# Substitutions in a minibinder against the putative cysteine protease YraA

Target, YraA: MKKVLFLTGDFTEDYETMVPFQMLEMVGYTVHTVCPDKKKGDIVKTAIHDFEGDQTYTEKPGHNFALNYSFADVNVEDYDGLVIAGGRAPEYLRLNKKVLEIVQHFFTTNKPVAAICHGIQILTAAGVVKGRKLTAYPAVGPEVTLAGGEFQSIPVDGAFVDGNLVTSPAWPAHPSFIREFLKVMGAKIQL

Starting binder: MSYYYEKMDPALVTLDDGRRVLMFTLRNRYGYYSVYAASEDSFPDEEAMEETLRLLRELARRFR

The two are predicted to dock like this:
Amino acid sequence: MKKVLFLTGDFTEDYETMVPFQMLEMVGYTVHTVCPDKKKGDIVKTAIHDFEGDQTYTEKPGHNFALNYSFADVNVEDYDGLVIAGGRAPEYLRLNKKVLEIVQHFFTTNKPVAAICHGIQILTAAGVVKGRKLTAYPAVGPEVTLAGGEFQSIPVDGAFVDGNLVTSPAWPAHPSFIREFLKVMGAKIQL
Amino acid sequence: MSYYYEKMDPALVTLDDGRRVLMFTLRNRYGYYSVYAASEDSFPDEEAMEETLRLLRELARRFR
């Protein structure tokens, strides 16, 4: 059985947390949802980010999300894949040394990683994007470039695959984002 | 499908251990997706699962 580590934090994007989590569980993966300094049963407050025609997204309170695993119990060797949602959580998660070490492990071992929206800010901070091709929420593009990555501008509902790394701009991409991650995890997809 | 849904994307997912899951997403008029899945053991036999996939693909073609 495949195990997936799912990094979360307060004010992560609601939809980018709920839907990928549910899709991965529905295919039968074990998915451990964790947040630094929180334990199994603790709540993550999410945020809803919609694109309503302004220069950037809006923000409203989302659903509370109950963690199913304690961050302190994470042993990265036990996981086959890593998923990182977006929203505001990445802005502080990227400051956490253990979070960066987890990310570095997946890139050093070439294990599957899926990151969406602002979740890529954790990858840039971890120093793992140099020489890589990837996408993100468009406003993260300059940060990808500064960190030595080659930013890919793609449709909002698309996914970009670079070896072990699957990236997408935002939640409109969920079907392609998860389908490509499943493929990198070893599944076959017949549309 | 109802007036609330604009797109449907069925897929047959075969995991690396050989297990199969019939999965589909429905996009509503606001761009949000609902996700549905049935593992292969939810079907009485292979033919039932294949017929269900065939019917979902037919329905998906009606959403454009």
């Amino acid at each position: 059985m495949k195990k997936v580590l799912f990094l979360t934090g307060d004010f992560t994007e609601d939809y980018e947390t709920m839907v990928p989590f549910q899709m991965l569980e529905m295919v039968g993966y074990t998915v451990h949802t964790v947040c630094p300094d929180k334990k199994k049963g603790d709540i993550v407050k999410t945020a809803i980010h919609d694109f309503e025609g302004d220069q950037t997204y809006t923000e409203k309170p989302g659903h509370n999300f109950a963690l199913n695993y304690s961050f302190a119990d994470v042993n990265v060797e036990d996981y086959d894949g890593l998923v990182i949602a977006g929203g505001r959580a990445p802005e502080y998660l990227r400051l956490n040394k253990k979070v960066l070490e987890i990310v570095q492990h997946f890139f050093t071992t070439n294990k599957p990683v899926a990151a969406i929206c602002h979740g890529i800010q954790i990858l840039t901070a971890a120093g793992v994007v140099k020489g890589r091709k990837l996408t993100a929420y468009p406003a993260v593009g300059p940060e990808v470039t500064l960190a030595g990555g080659e930013f890919q501008s793609i449709p909002v509902d698309g996914a970009f695959v670079d070896g072990n790394l699957v990236t997408s701009p935002a939640w409109p991409a969920h079907p392609s984002f998860i389908r490509e991650f499943l493929k990198v995890m070893g599944a076959k997809i017949q549309l | 499908m109802s007036y609330y849904y604009e797109k449907m994307d069925p897929a047959l997912v075969t995991l690396d251990d050989g297990r199969r899951v019939l999965m589909f997403t429905l996009r509503n008029r606001y761009g949000y997706y609902s996700v549905y899945a049935a593992s292969e053991d939810s079907f009485p036999d292979e033919e039932a699962m294949e017929e269900t996939l065939r019917l979902l693909r037919e329905l998906a073609r009606r959403f454009r």

All structures and binding outcomes described here come from computation, not measurement.

## Leucine 15 to isoleucine

What happens when leucine 15, in the binder's first strand, becomes isoleucine?

The substitution underperforms in silico. Neither it nor the starting design can be placed reliably on the target, so contacts offer no explanation.

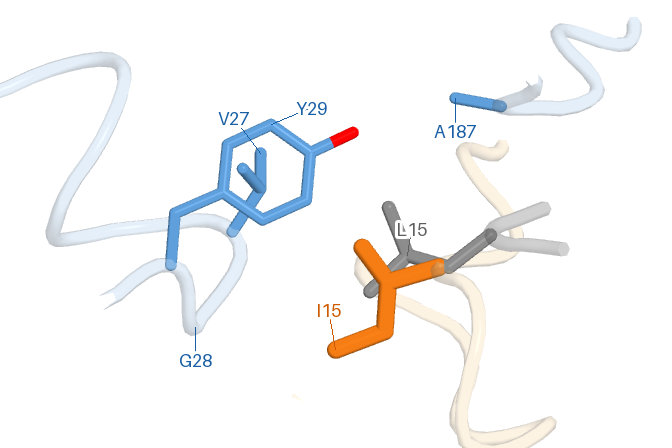
Leucine 15 (gray) to isoleucine (orange), with target residues Val27, Gly28, Tyr29 and Ala187 in blue. Dashes in these pictures mark polar contacts in a single prediction; only those that persist from model to model count as bonds in the text.

## Aspartate 16 to serine

How does the binder fare with loop residue aspartate 16 changed to serine?

The calculation disfavors this step. A negative charge is removed, but the binding arrangement is uncertain both before and after, which leaves the cause open.

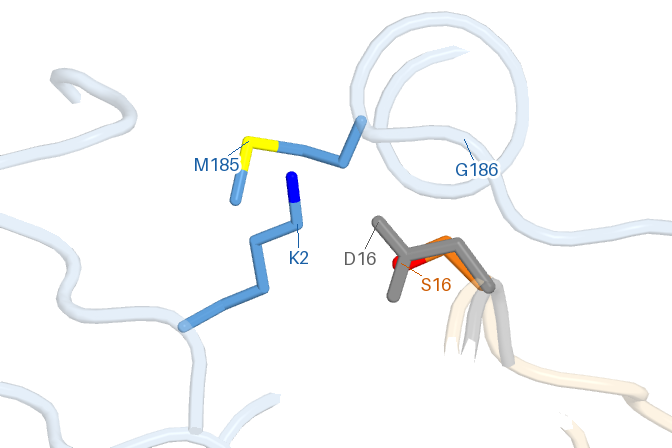
Aspartate 16 to serine, near target Lys2, Met185 and Gly186.

## Leucine 53 to phenylalanine

What comes of changing leucine 53 to phenylalanine in the binder's helix?

This is predicted to be advantageous. The previously unsettled binder now takes up a defined position, with Phe53 against Gln190 and Leu191 at the end of the target chain. The broad ring may give that end a better surface to rest on. The new design becomes the parent sequence.

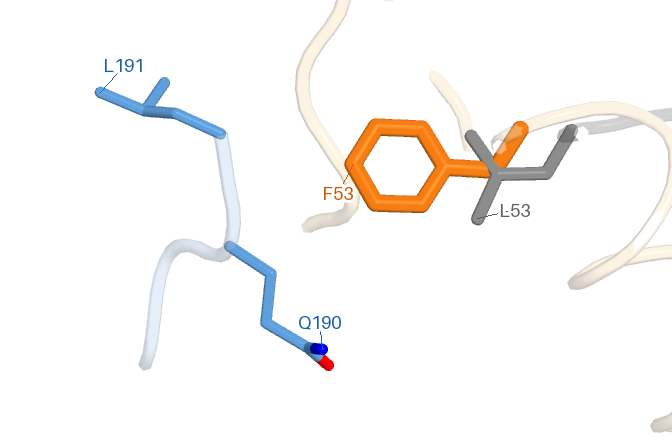
Leucine 53 to phenylalanine, beside target Gln190 and Leu191.

## Arginine 57 to alanine

What about arginine 57 to alanine, one turn along the same helix?

The variant underperforms the parent sequence in silico. Arg57 lies against target Leu191, whereas with alanine the binder has no dependable placement. Arginine's long side chain probably supplies a contact that a methyl group cannot reach.

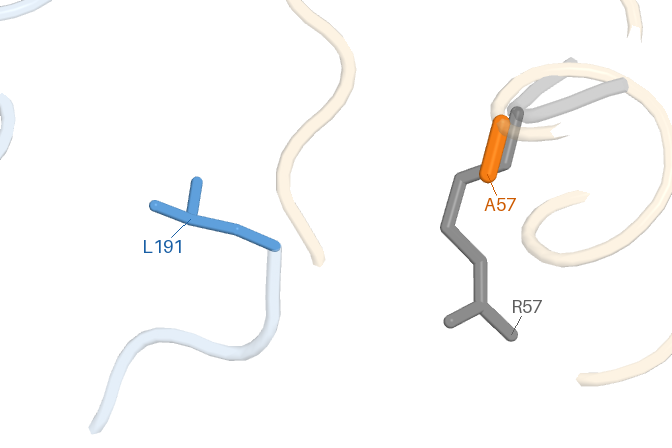
Arginine 57 to alanine, beside target Leu191.

## Alanine 37 to methionine

What does alanine 37 to methionine do in the binder's third strand?

It is predicted to be severely damaging. Ala37 sits against target Met26, and with methionine in its place the modelled complex becomes uncertain. The strand may lie too close to the target helix to admit a long side chain.

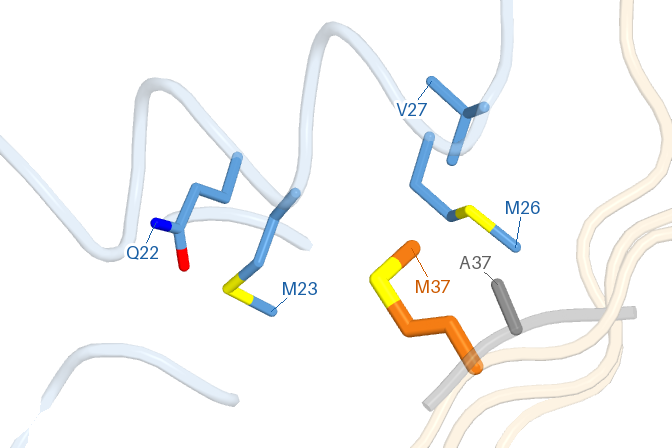
Alanine 37 to methionine, facing target Gln22, Met23, Met26 and Val27.

## Valine 35 to proline

How does valine 35 to proline, also in the third strand, turn out?

The calculation favors it, and it joins the parent sequence. Val35 touches target Met23 and Met26; Pro35 keeps both and adds Val19. Binder Tyr32 also meets target Trp171, although binder Tyr33 loses a hydrogen bond to the backbone of target Pro172. Proline often disrupts strands, but here its compact ring seems to suit the nonpolar face of the target helix.

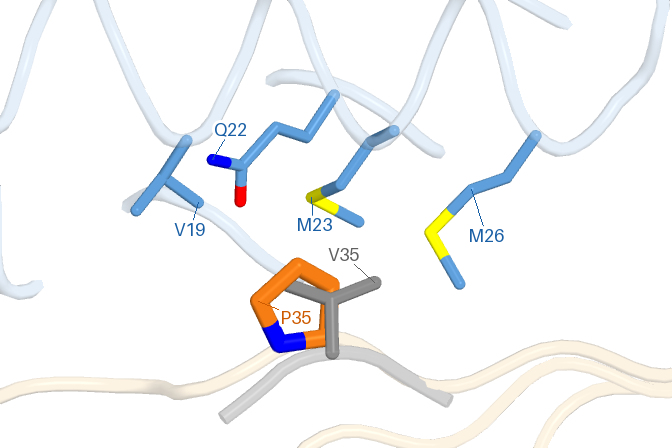
Valine 35 to proline, facing target Val19, Gln22, Met23 and Met26.

## Threonine 25 to leucine

What follows from threonine 25 to leucine in the binder's second strand?

Leucine outperforms threonine in silico and is carried forward. Thr25 contacts target Pro175, while Leu25 also reaches target Met23, plausibly filling the nonpolar space between them. Binder Asp9 now rests on Pro175 and forms a salt bridge with target Arg179, while binder Leu15 leaves target Val27.

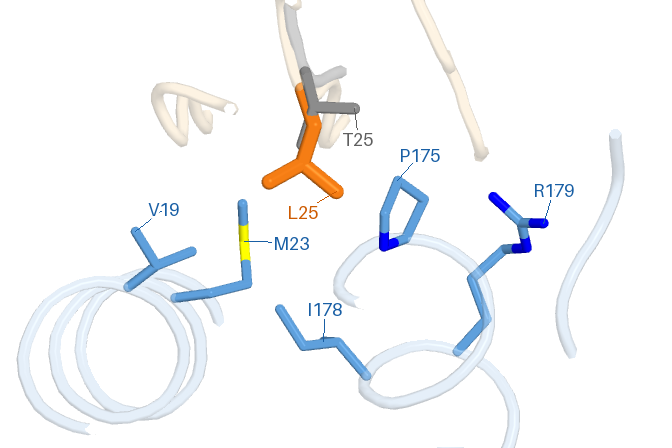
Threonine 25 to leucine, among target Val19, Met23, Pro175, Ile178 and Arg179.

## Serine 34 to glycine

What is the effect of serine 34 to glycine in the third strand?

This step is strongly disfavored by the calculation. Neither residue makes a lasting target contact, yet the interface shifts. Binder Asp9 loses its salt bridge, Tyr32 its hydrogen bond to target Asp50, and Tyr33 its contact with target Pro175. New contacts with target Val27 and Tyr15 do not compensate. Glycine's flexibility may loosen the strand that presents those tyrosines.

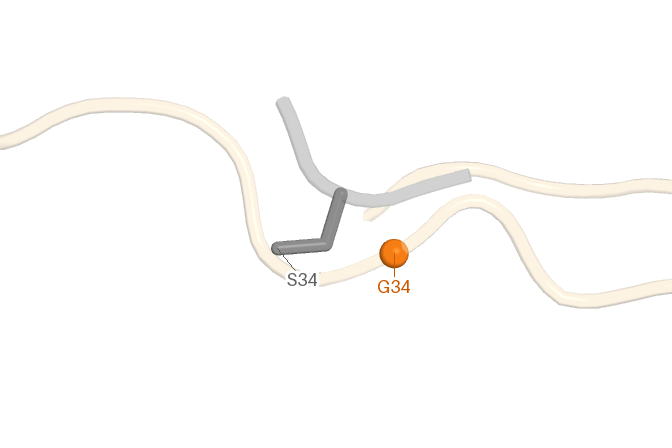
Serine 34 to glycine, with no target residue near enough to show.

## Leucine 15 to phenylalanine

How does the first strand respond to leucine 15 to phenylalanine?

The variant falls far below the parent sequence in silico. Leu15 touches target Tyr29, and Phe15 extends to Val27 and Ala187 as well. Binder Arg19 gains a hydrogen bond to the Val27 backbone, but binder Asp9 parts from target Pro175, and binder Pro35 from target Val19. A different shape here may improve local contact while displacing the rest of the binder.

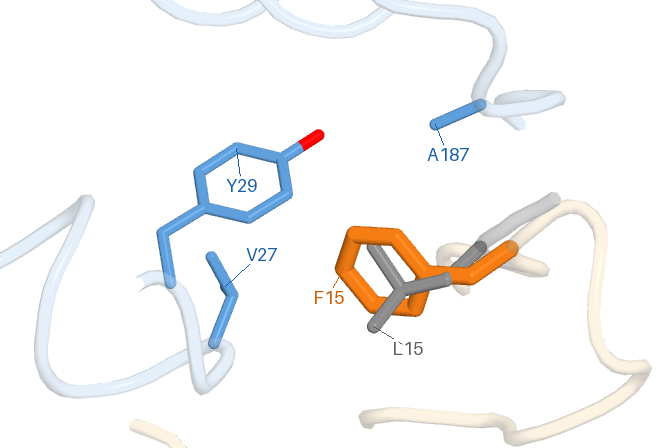
Leucine 15 to phenylalanine, near target Val27, Tyr29 and Ala187.

## Tyrosine 33 to tryptophan

What does tyrosine 33 to tryptophan do in the third strand?

It is predicted to be advantageous and enters the parent sequence. Tyr33 leans on target Pro175. Trp33 covers Pro172, His174 and Pro175 and forms a hydrogen bond to the Pro172 backbone. The indole, a wide ring system with a hydrogen-bond donor, appears well matched to this proline-rich patch. Binder Arg57 also gains a hydrogen bond to the backbone of target Leu191.

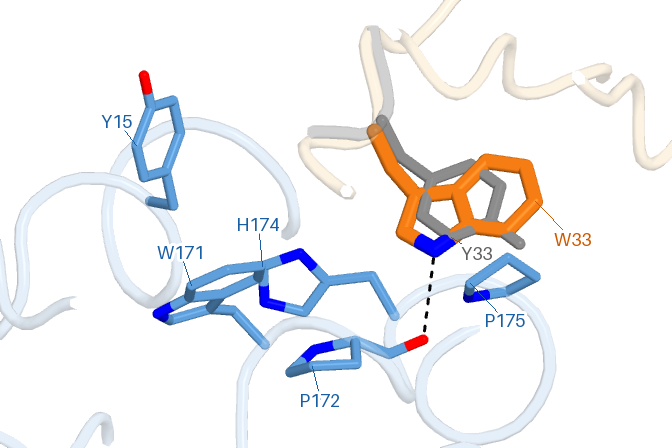
Tyrosine 33 to tryptophan, near target Tyr15, Trp171, Pro172, His174 and Pro175.

## Leucine 15 to methionine

And what of leucine 15 to methionine in the first strand?

The calculation disfavors it. Met15 adds target Val27 to leucine's Tyr29 contact, binder Asp16 meets target Lys2, and binder Arg19 bonds to the Val27 backbone. However, binder Trp33 loses target His174, and binder Arg57 loses its hydrogen bond to target Leu191. As with phenylalanine, local gains seem to come at a cost elsewhere.

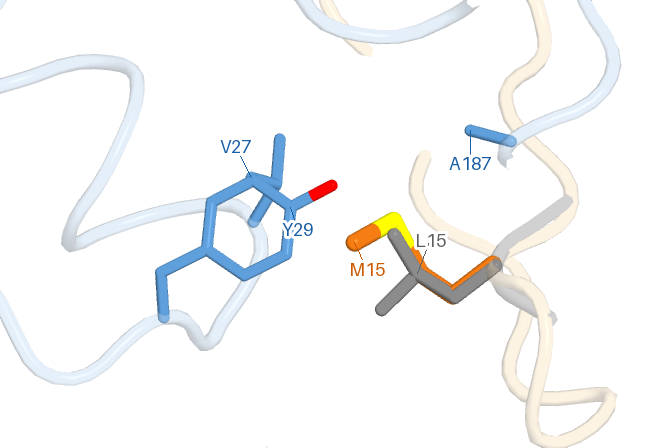
Leucine 15 to methionine, near target Val27, Tyr29 and Ala187.

## Aspartate 9 to tyrosine

What happens with aspartate 9 to tyrosine in the first strand?

The prediction is for heavy damage. Tyr9 keeps aspartate's contact with target Pro175 but cannot form the salt bridge to Arg179. Binder Trp33 gains a backbone hydrogen bond with target Tyr15 yet loses His174, and binder Arg57 loses its hydrogen bond. An aromatic ring is apparently a poor exchange for the charge.

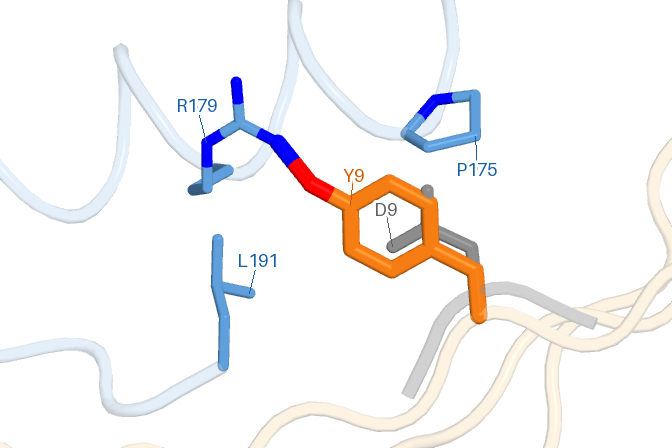
Aspartate 9 to tyrosine, with target Pro175, Arg179 and Leu191.

## Aspartate 9 to glycine

How does aspartate 9 to glycine compare with the parent sequence?

It underperforms by a wide margin in silico. Gly9 holds neither target Pro175 nor Arg179. Binder Trp33 again trades target His174 for Tyr15, while binder Leu15 and Met23 pick up target Val27. Both a large and a tiny replacement do badly, which points to the lost salt bridge as a likely common cause.

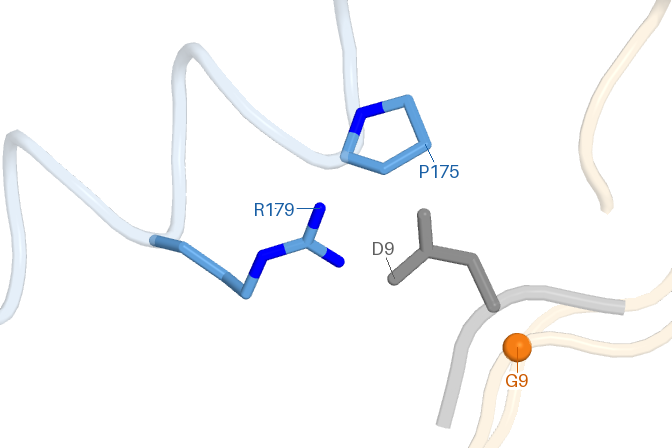
Aspartate 9 to glycine, near target Pro175 and Arg179.

## Asparagine 28 to aspartate

What comes of asparagine 28 to aspartate in the second strand?

This is predicted to be tolerated, with essentially no change, and the parent sequence keeps asparagine. Neither side chain steadily engages the target, so the added charge probably has little to act on.

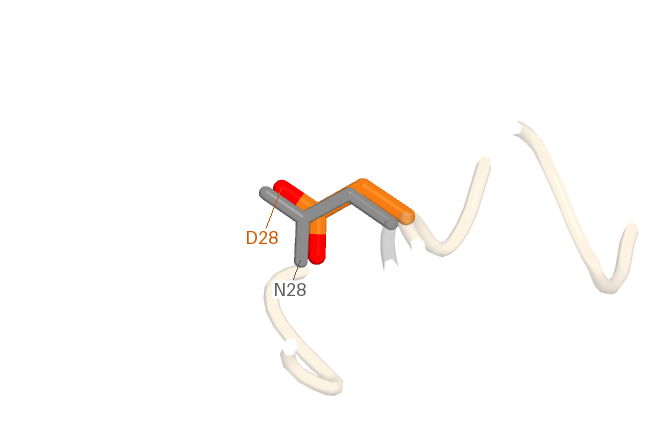
Asparagine 28 to aspartate, with no target residue within drawing range.

## Methionine 23 to aspartate

What does methionine 23 to aspartate do in the binder's second strand?

The calculation strongly disfavors it. Binder Met23 rests against the target's own Met23. Asp23 keeps that contact and adds a salt bridge to target Arg179, with which binder Asp9 and Ala11 also make new contacts. But Asp9 leaves target Pro175, and binder Pro35 leaves target Met26. Placing a charge in a largely nonpolar area probably costs more than the salt bridge returns.

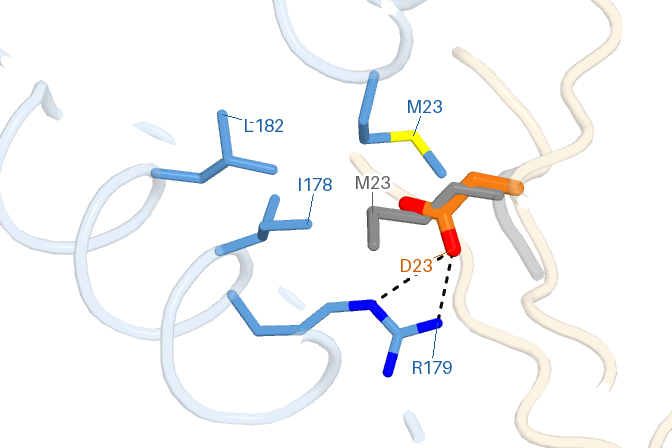
Binder methionine 23 to aspartate, among target Met23, Ile178, Arg179 and Leu182.

## Valine 21 to alanine

How does valine 21 to alanine fare in the same strand?

It is predicted to be highly damaging. Both residues touch target Val27, and the variant gains contacts from binder Leu15 and Arg19 to target Gly28 and from binder Asp16 to target Lys2. These changes do not explain the drop. Alanine may fill the space less well or support the strand less firmly.

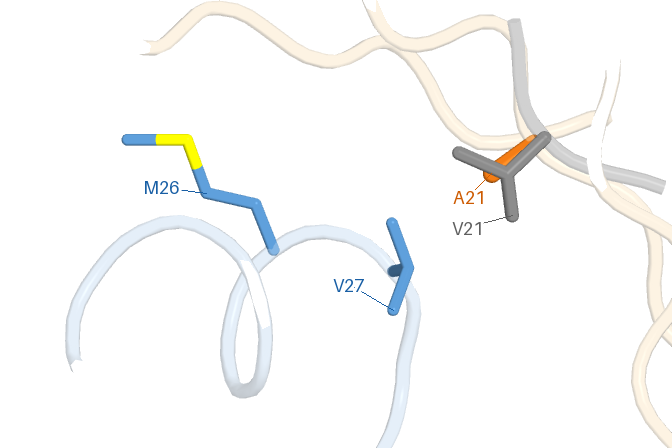
Valine 21 to alanine, beside target Met26 and Val27.

## The resulting design

The best design combines leucine 53 to phenylalanine, valine 35 to proline, threonine 25 to leucine and tyrosine 33 to tryptophan. It far outperforms the starting binder in silico and has a well-defined predicted interface.

Final binder: MSYYYEKMDPALVTLDDGRRVLMFLLRNRYGYWSPYAASEDSFPDEEAMEETFRLLRELARRFR

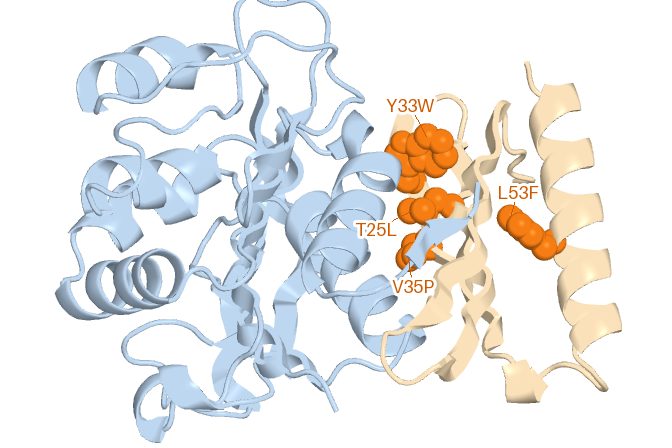
The final complex, with the target in pale blue, the binder in pale orange and the substituted side chains as orange spheres.

## What does YraA want from a binder?

The predictions favor a sheet that lays closely fitting nonpolar side chains on the target helix bearing Val19, Met23, Met26 and Val27. In the binder, that means valine at 21, methionine at 23, leucine at 25, proline at 35 and a small alanine at 37. Next to this patch, they favor tryptophan at binder position 33 for target Pro172, His174 and Pro175, and aspartate at 9 for target Arg179. Binder Tyr32, never varied, contacts target Tyr15, Trp171 and Asp50.

At the target's chain end, the modelled binder pairs strand with strand through backbone hydrogen bonds from its Leu12 and Thr14 to target Gln190 and Lys188. Binder Val13 meets target Leu182 and Ile189, and binder Asp16 forms a salt bridge with target Lys2. The calculations favor an aromatic ring at 53 and a long arginine at 57 against target Leu191, and leucine at 15 beside target Tyr29.

They argue against a long side chain at 37, alanine at 21 or 57, a negative charge at 23, glycine at 34 and loss of the charge at 9. Extra contacts at one position are no guarantee of better predicted binding, especially when contacts elsewhere give way.